Target, small ribosomal subunit protein bS20 from Erysipelothrix sp.: MAVIASRKKQVRKNVKKTHHNKHLKSSIRTNVNNFNNAVLANDTELAHQAYKEATKLLDKSVSKNVHNKNFVNRKKSALRKAYNELT

Starting binder, a 121-residue nanobody (VHH): QVQLVESGGGLVQAGGSLRLSCAASGFSESIEGLRWYRQAPGKEREWVAAINFRTSSTYYADSVKGRFTISRDNAKNTVYLQMNSLKPEDTAVYYCNVIEFDDEAGLTEYWGQGTQVTVSA

Co-folded model of the target and the binder:
Amino acid sequence: MAVIASRKKQVRKNVKKTHHNKHLKSSIRTNVNNFNNAVLANDTELAHQAYKEATKLLDKSVSKNVHNKNFVNRKKSALRKAYNELT
Amino acid sequence: QVQLVESGGGLVQAGGSLRLSCAASGFSESIEGLRWYRQAPGKEREWVAAINFRTSSTYYADSVKGRFTISRDNAKNTVYLQMNSLKPEDTAVYYCNVIEFDDEAGLTEYWGQGTQVTVSA
Repeated sequence: MAVIASRKKQVRKNVKKTHHNKHLKSSIRTNVNNFNNAVLANDTELAHQAYKEATKLLDKSVSKNVHNKNFVNRKKSALRKAYNELT
Repeated sequence: QVQLVESGGGLVQAGGSLRLSCAASGFSESIEGLRWYRQAPGKEREWVAAINFRTSSTYYADSVKGRFTISRDNAKNTVYLQMNSLKPEDTAVYYCNVIEFDDEAGLTEYWGQGTQVTVSA
């Protein structure tokens, strides 16, 4: 009884964690795409908003173990370089 | 190696039309889109129009909306800028610019040499 209940609790935690990780990855992709589109359209205000949100979500992805630190650092560096060139 | 060649510039009277071309070679799958800029003598370079290669969405500066149309011929790797109802203030060197967004290398920009457009009164 206790062993079976412990396994059910672990399965529910794994499903919830997997759903949150998928949402976080999708949100990162959305904001990076928004940034790229803003750069193409010369929309500095939208680019700034998308840059801040993408950076925030990338940092969150490290603390949630969704992405490794090296991947996030490379992505943030690329975004920062692109954002700085808008100004 | 990405290379860009603009063409189609020239001298035209106000109210006339020109079609600029930007022929691109060395494209990678990382190329996100193409932008047109222009620079008049003594002025800063000004963004004019853009096209997103993934979505085909087009974008225009307010000063050219309704007069300029950006389009792409995928088979020829060529982007066009159709310029109608030209005004003397459209006189500038026009540049195409390609943006490559890479998750590792970041943003890289490629510029053409420019093509002169002169609109006489």

Residues are numbered sequentially along each chain, with no antibody numbering scheme. The site was a mostly helical surface of the target, with the starting nanobody gathered around its Leu40. The binder's Ala50, Asn52 and Ile99 packed on that leucine, Arg35 and Trp47 hydrogen-bonded to the backbone at or beside it, and Tyr59 lay against the target's Ala41. From CDR3, Phe101 covered the target's Asn36 and Val39, Asp103 formed a salt bridge with its Lys75, and Leu107 rested on its Ala82.

Each mutant was built on the current lead and compared with it. All structures and outcomes here were computed from models of the interface, and none was measured.

## Mutant 1: positions 35, 52, 54 and 103

R35F, N52F, R54Y and D103Y together weakened predicted binding. The binder's hydrogen bonds to the target's Val39 and Asn37 disappeared, as did the Lys75 salt bridge. The nanobody settled in a different pose, with Tyr54 on the target's His23, Leu24, Ser27 and Leu57. Four new aromatic rings found surfaces to cover, but apparently did not repay the loss of the original site. The starting design remained the lead.

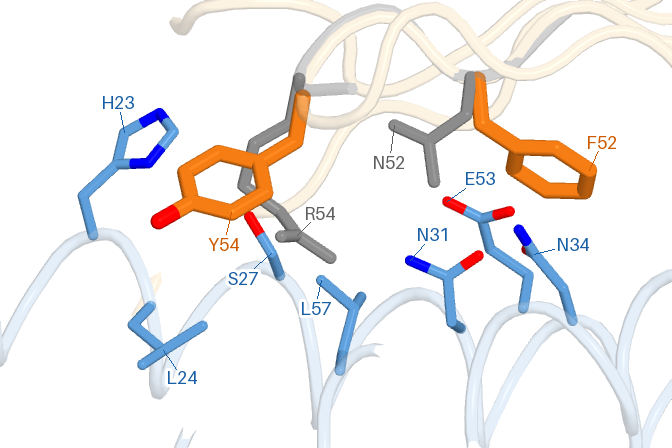
R54Y and N52F near the target's His23, Leu24, Asn31 and Glu53, with the old binder overlaid on the new pose; old side chains are gray, new ones orange and target residues blue. Each close-up shows one of several predicted models, with close polar atoms joined by dashes; only those that persist from model to model count as bonds in the text.

## Mutant 2: positions 35, 101, 106 and 107

The combination of R35L, F101K, G106V and L107K was predicted to bind worse, and no reliable pose emerged. Leucine cannot donate Arg35's side-chain hydrogen bond, and the lysines put charges where greasy side chains had met the target's Val39 and Ala82. Either change could have hurt.

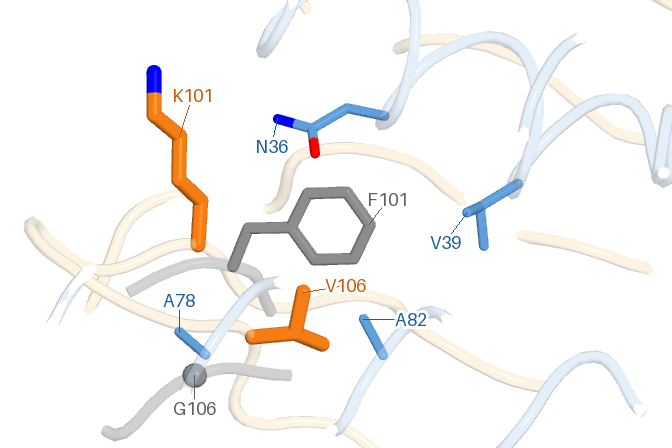
F101K and G106V overlaid on the earlier pose, by the target's Asn36, Val39, Ala78 and Ala82.

## Mutant 3: positions 59 and 101

With Y59D and F101Y, predicted affinity fell sharply. The model could not place this mutant with confidence. Aspartate replaced the ring on the target's Ala41 with a short, charged group, while tyrosine added a hydroxyl to the ring on its Val39. Both made a packing residue more polar.

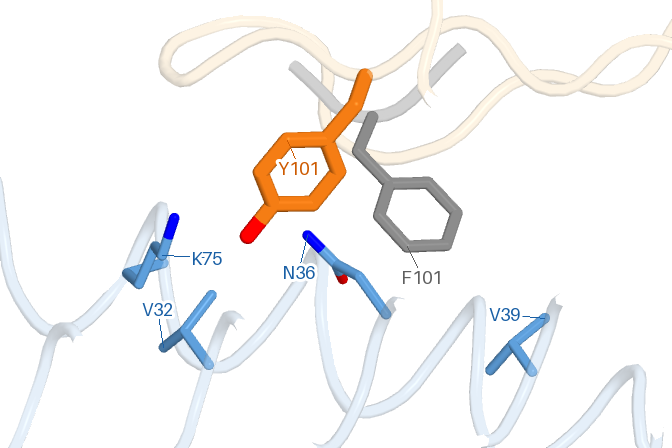
F101Y overlaid on the earlier pose, among the target's Val32, Asn36, Val39 and Lys75.

## Mutant 4: positions 59 and 101 again

Pairing Y59V with F101Y also left predicted binding far weaker, and the pose uncertain. Valine is uncharged, so aspartate's charge could not be the whole explanation for the previous result. Both mutants lost the ring at 59 and gained the hydroxyl at 101, and those effects could not be separated.

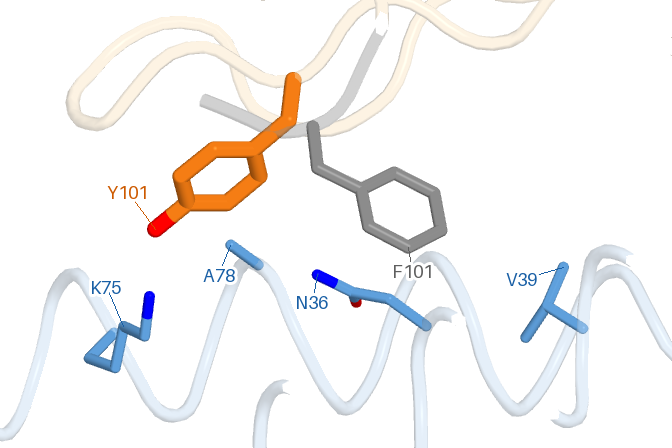
F101Y overlaid on the earlier pose, beside the target's Asn36, Val39, Lys75 and Ala78.

## Mutant 5: positions 51 and 101

I51V with F101L was expected to hurt, and gave no dependable pose. The binder's Ile51 had only grazed the target's Leu40, whereas Phe101 had packed on Asn36 and Val39. Leucine kept the hydrophobic character, so the missing flat ring was a plausible cause.

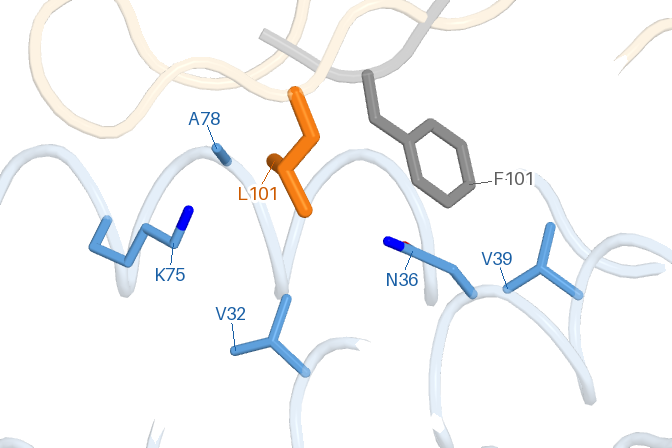
F101L with the target's Val32, Asn36, Val39, Lys75 and Ala78.

## Mutant 6: positions 35, 52 and 103

R35M, N52M and D103Y brought a large decrease in predicted affinity. As in the first mutant, the binder gave up its polar partners for the target's Val39 backbone, Asn37 and Lys75, this time without finding a convincing pose. Methionine can pack, but is a poor replacement for a hydrogen-bond donor.

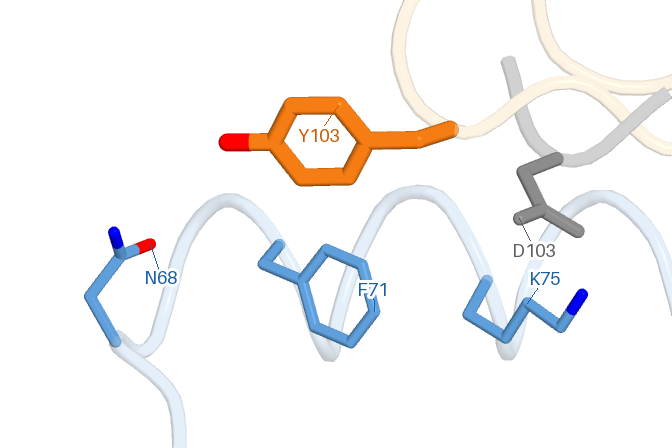
D103Y near the target's Asn68, Phe71 and Lys75.

## Mutant 7: positions 50 and 59

A mutant carrying A50F and Y59L was predicted to bind worse, with its placement unresolved. The binder's small Ala50 already touched the target's Leu40, so phenylalanine may have crowded it. Leucine at 59 also removed the ring from the target's Ala41.

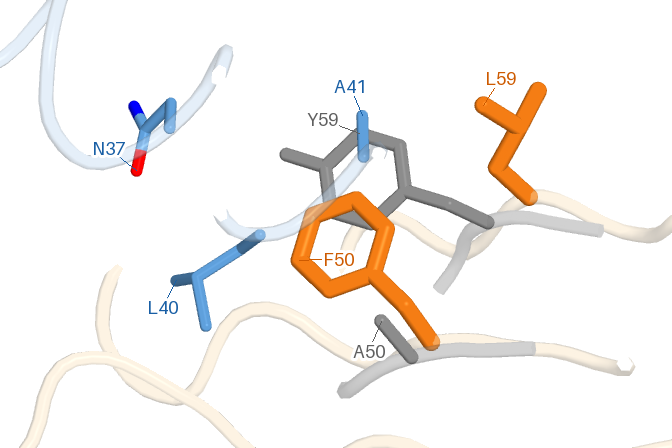
A50F and Y59L around the target's Asn37, Leu40 and Ala41.

## Mutant 8: positions 101 and 103

Predicted binding was weaker with F101L and D103I. Residue 101 left the target's Asn36 and Val39 for Ala78, and residue 103 traded the Lys75 salt bridge for packing on the target's Phe71 and Arg74. The new contacts seemingly did not compensate for the old.

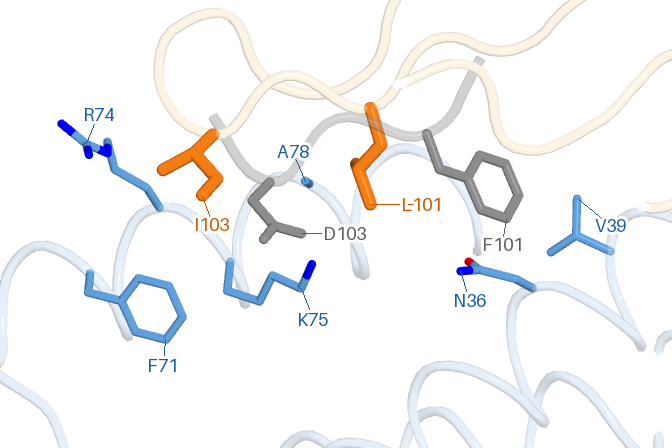
F101L and D103I with the target's Asn36, Val39, Phe71, Arg74, Lys75 and Ala78.

## Mutant 9: positions 32, 54, 55 and 99

E32D, R54K, T55S and I99V lowered predicted affinity and left the pose in doubt. All four were conservative, and only Ile99 had packed firmly, against the target's Leu40. The contacts offered no clear explanation, and the starting design was still the lead.

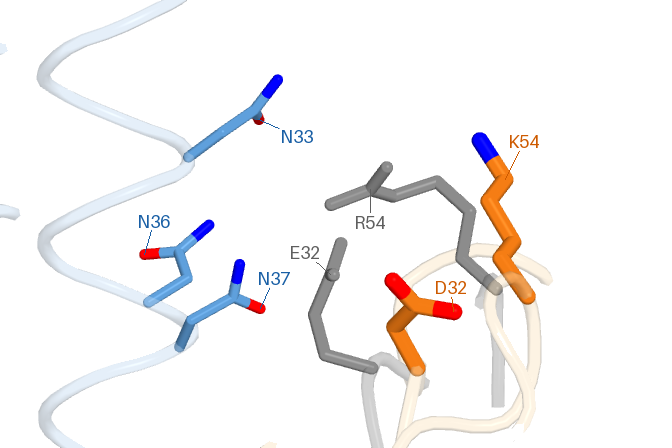
E32D and R54K overlaid on the earlier pose, near the target's Asn33, Asn36 and Asn37.

## Mutant 10: positions 52 and 59

With N52T and Y59W, predicted binding was stronger, and this mutant became the current lead. Tryptophan kept tyrosine's contact with the target's Ala41 and extended to Asn37. Threonine lost the Asn37 hydrogen bond and only brushed Leu40. The broader ring was therefore the likelier source of the gain, though it was not tested alone.

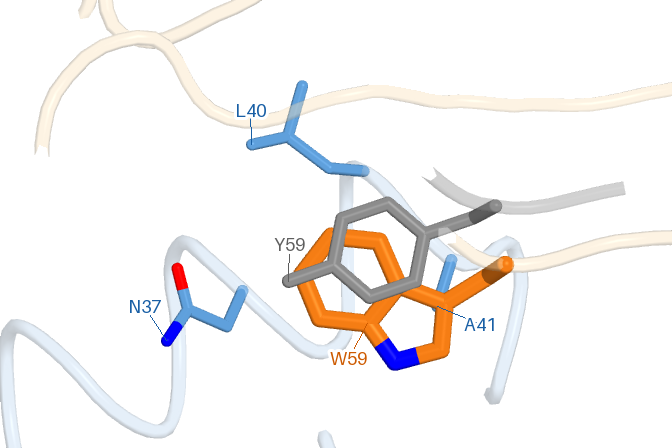
Y59W against the target's Asn37, Leu40 and Ala41.

## Mutant 11: positions 34, 59, 106 and 107

L34Y, W59D, G106L and L107K were expected to hurt badly, and no trustworthy pose was found. Charged groups replaced both the tryptophan on the target's Asn37 and Ala41 and the leucine on its Ala82 and Glu85. Lysine might in principle pair with that glutamate, but it did not rescue this combination.

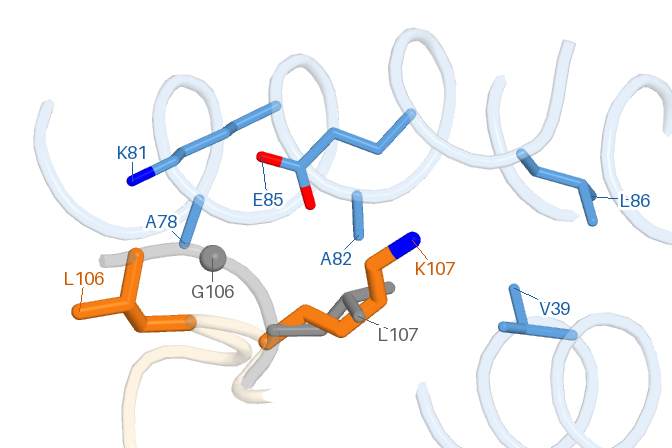
L107K and G106L near the target's Ala78, Lys81, Ala82 and Glu85.

## Mutant 12: positions 31, 57, 107 and 109

I31V, S57G, L107Y and E109Q increased predicted affinity, and all four passed into the new lead. Tyr107 packed on the target's Ala82 and Glu85, as leucine had. The binder's Glu109 had sat close to Glu85, so neutral glutamine probably relieved a repulsion. Positions 31 and 57 made no steady target contact before or after.

Elsewhere, the binder's Glu32 gained a hydrogen bond to the target's Asn36, and Arg54 packed on its Asn33. The binder's Glu104 swapped a backbone hydrogen bond with Lys81 for a salt bridge with Arg74. No single substitution could be credited.

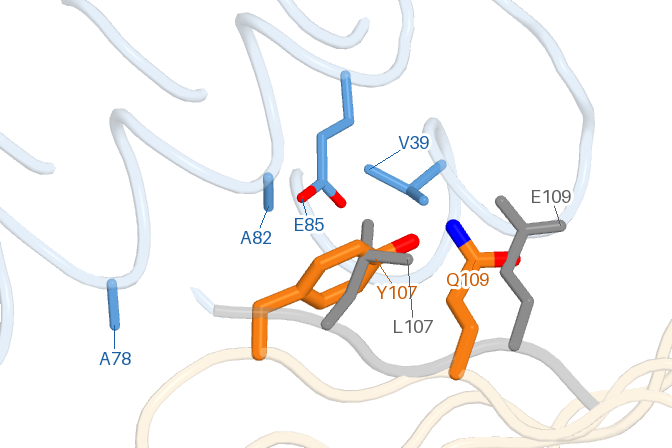
L107Y and E109Q by the target's Val39, Ala78, Ala82 and Glu85.

## Mutant 13: positions 52, 99 and 103

The mutant with T52N, I99V and D103G was predicted to bind better and took over as the lead. The restored Asn52 again hydrogen-bonded to the target's Asn37 and packed on Leu40, which Val99 only skimmed. Gly103 gave up its contact with the target's Lys75, although the neighboring Asp102 held a salt bridge to that lysine in this design.

The binder's Phe101 gained packing on the target's Val39 and Leu40. Its Arg54 now hydrogen-bonded to Asn33 instead of Asn37, while Glu32 and Arg54 each lost some packing. A smaller residue at 99 and a flexible glycine may have let CDR3 settle closer.

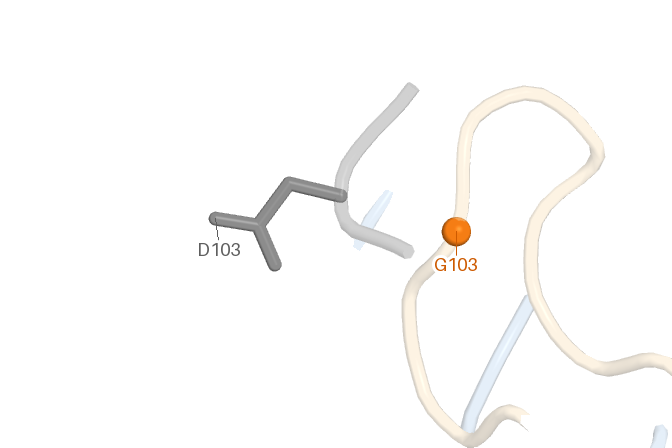
D103G with the old binder overlaid on the new pose, and no target residue near enough to draw.

## Mutant 14: positions 101, 106 and 107

F101R, G106A and Y107I cut predicted affinity steeply. Arg101 hardly reached the target's Asn36 and lost Val39 and Leu40. In the lead, Tyr107 spanned the target's Ala78, Lys81, Ala82 and Glu85 and hydrogen-bonded to the last, but isoleucine kept only Ala82. The pose shifted and the binder's Asp102 lost its salt bridge, suggesting that the two rings had helped hold the loop in place.

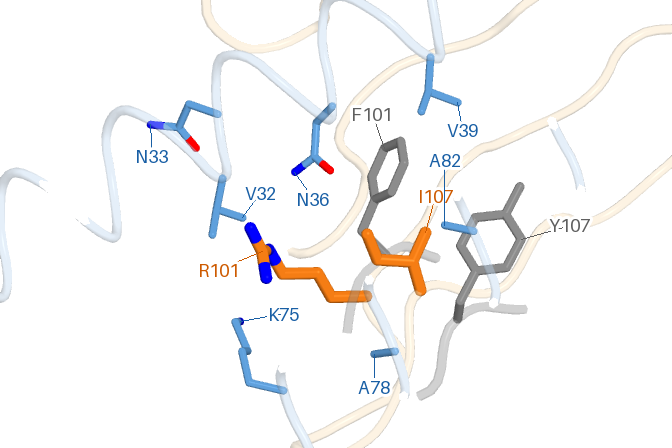
Y107I and F101R with the target's Asn36, Val39, Ala78 and Ala82.

## Mutant 15: positions 35 and 105

After R35Y and A105Q, predicted binding was much weaker and the model could not settle on a pose. The lead's Arg35 both packed on the target's Leu40 and formed a salt bridge with Glu85, and tyrosine cannot supply that charge. Ala105 had been only a glancing neighbor of the target's Lys81, making the arginine the likelier loss.

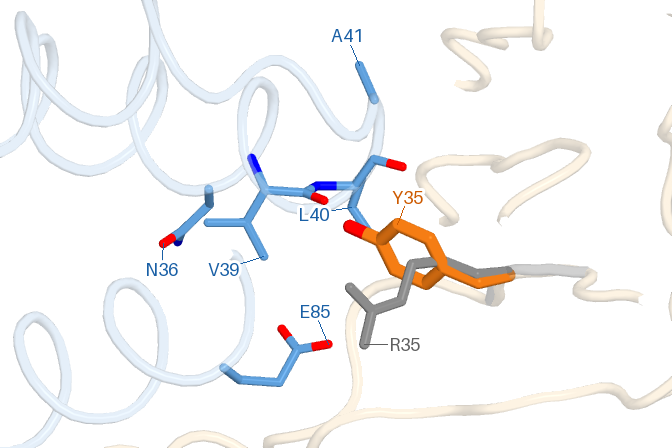
R35Y overlaid on the earlier pose, near the target's Val39, Leu40 and Glu85.

## Mutant 16: positions 34, 99 and 101

L34F, V99I and F101L were predicted to bind far worse. Positions 34 and 99 remained marginal contacts of the target's Leu40. Leu101 kept Asn36 but lost Val39 and Leu40, again suggesting that hydrophobicity was not enough without phenylalanine's reach and shape.

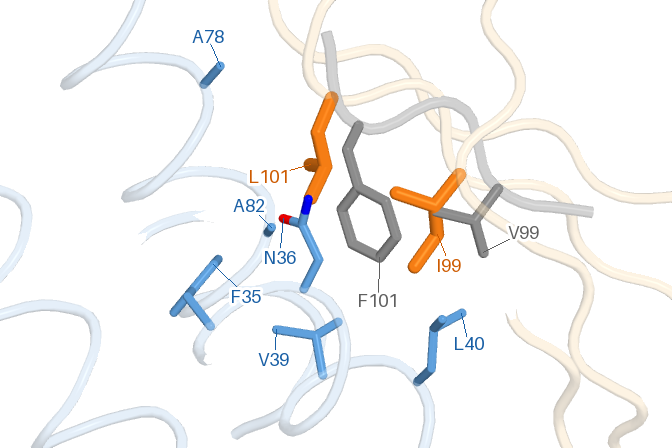
F101L and V99I beside the target's Asn36, Val39 and Leu40.

## Mutant 17: positions 54 and 106

Combining R54G and G106Q caused a large drop in predicted affinity. Gly54 lost the hydrogen bond to the target's Asn33, while Gln106, like glycine, scarcely met Ala78. The binder's Phe101 came off Val39 and Leu40, and its Asp102 off Lys75, despite new contacts from Glu104 and Tyr107. Replacing Gly106 may have distorted CDR3.

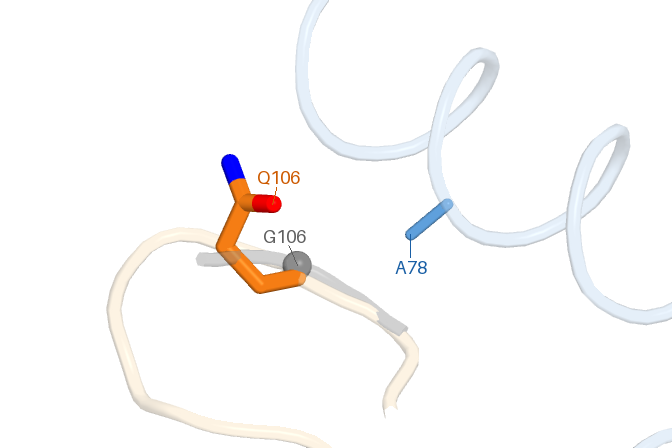
G106Q next to the target's Ala78.

## Mutant 18: positions 55, 59 and 107

T55S, W59Y and Y107L made predicted binding far weaker. Position 55 stayed clear of the target, and the other two restored starting residues. Tyr59 held only the target's Ala41, and Leu107 only its Ala82. The Asn33 hydrogen bond, the Lys75 salt bridge and Phe101's packing on Leu40 also went, consistent with the larger rings supporting the wider interface.

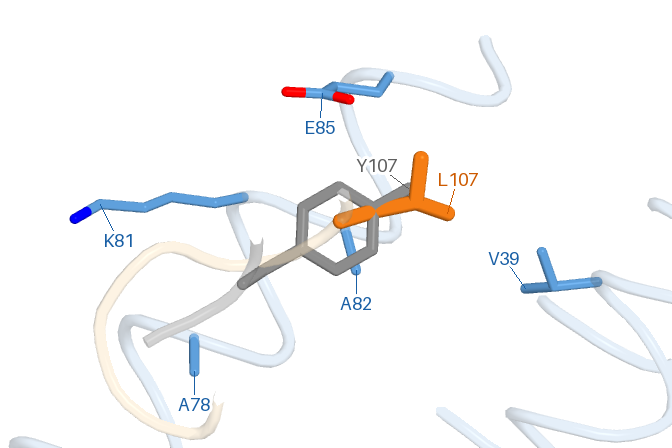
Y107L with the target's Val39, Ala78, Lys81, Ala82 and Glu85.

## Mutant 19: positions 32, 54, 106 and 107

E32I, R54E, G106L and Y107E were expected to hurt greatly. Ile32 packed on the target's Asn36 and Glu107 formed a salt bridge with its Lys81, but tyrosine's broad contact was gone. Glu54 lost the target's Asn33, the pose shifted, and Phe101 left Val39 and Leu40. One new charge pair apparently could not replace so much packing.

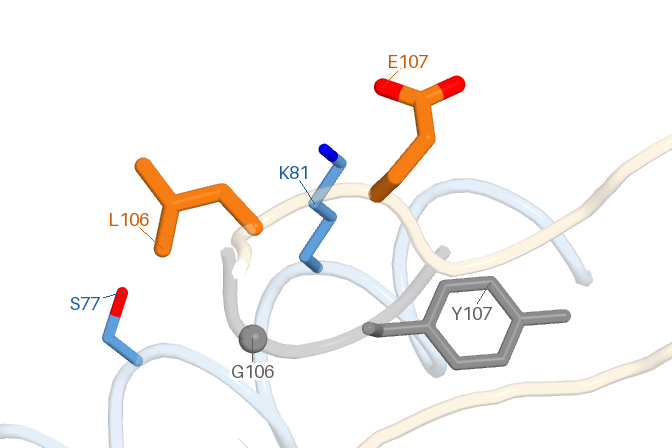
Y107E and G106L near the target's Ser77 and Lys81, with the old binder overlaid on the new pose.

## What the target wants

Mutant 13 was the best design overall, with a confidently modelled interface and far stronger predicted binding than the start. It carried I31V, S57G, Y59W, I99V, D103G, L107Y and E109Q.

Final sequence: QVQLVESGGGLVQAGGSLRLSCAASGFSESVEGLRWYRQAPGKEREWVAAINFRTSGTWYADSVKGRFTISRDNAKNTVYLQMNSLKPEDTAVYYCNVVEFDGEAGYTQYWGQGTQVTVSA

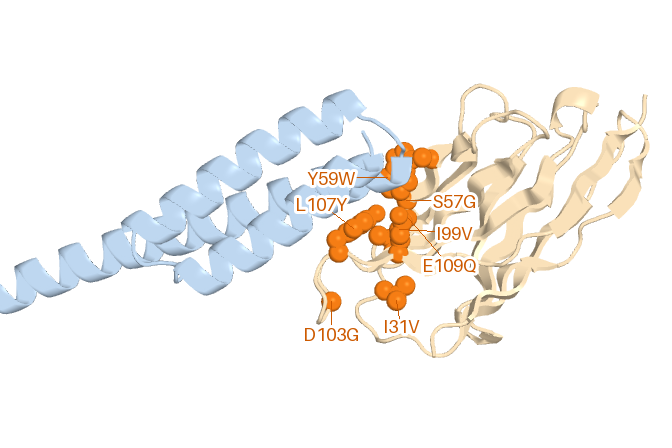
The whole final complex, with the target in pale blue, the binder in pale orange and side chains that differ from the start as orange spheres.

Substitutions always came in groups, so preferences at single positions were inferences. The predictions favored enclosing the target's Leu40 with the binder's Arg35, small Ala50, Asn52, Trp59 and Phe101, while framework Trp47 hydrogen-bonded to its backbone. Three rings provided broad coverage: Trp59 over the target's Asn37, Leu40 and Ala41, Phe101 over Asn36, Val39 and Leu40, and Tyr107 along the helix from Ala78 to Glu85.

Around that core, the predictions favored matched polar pairs. The binder's Asn52 and Arg54 hydrogen-bonded to the target's Asn37 and Asn33, and its Arg35 and Asp102 formed salt bridges with Glu85 and Lys75. Neutral glutamine suited position 109, next to the target's Glu85.

The predictions argued against smaller or charged replacements for the three rings, hydrophobic replacements for Arg35, bulk at 50 or 103, and any side chain tried in place of Gly106. New contacts offered little when they came at the expense of the packing around the target's Val39 and Leu40.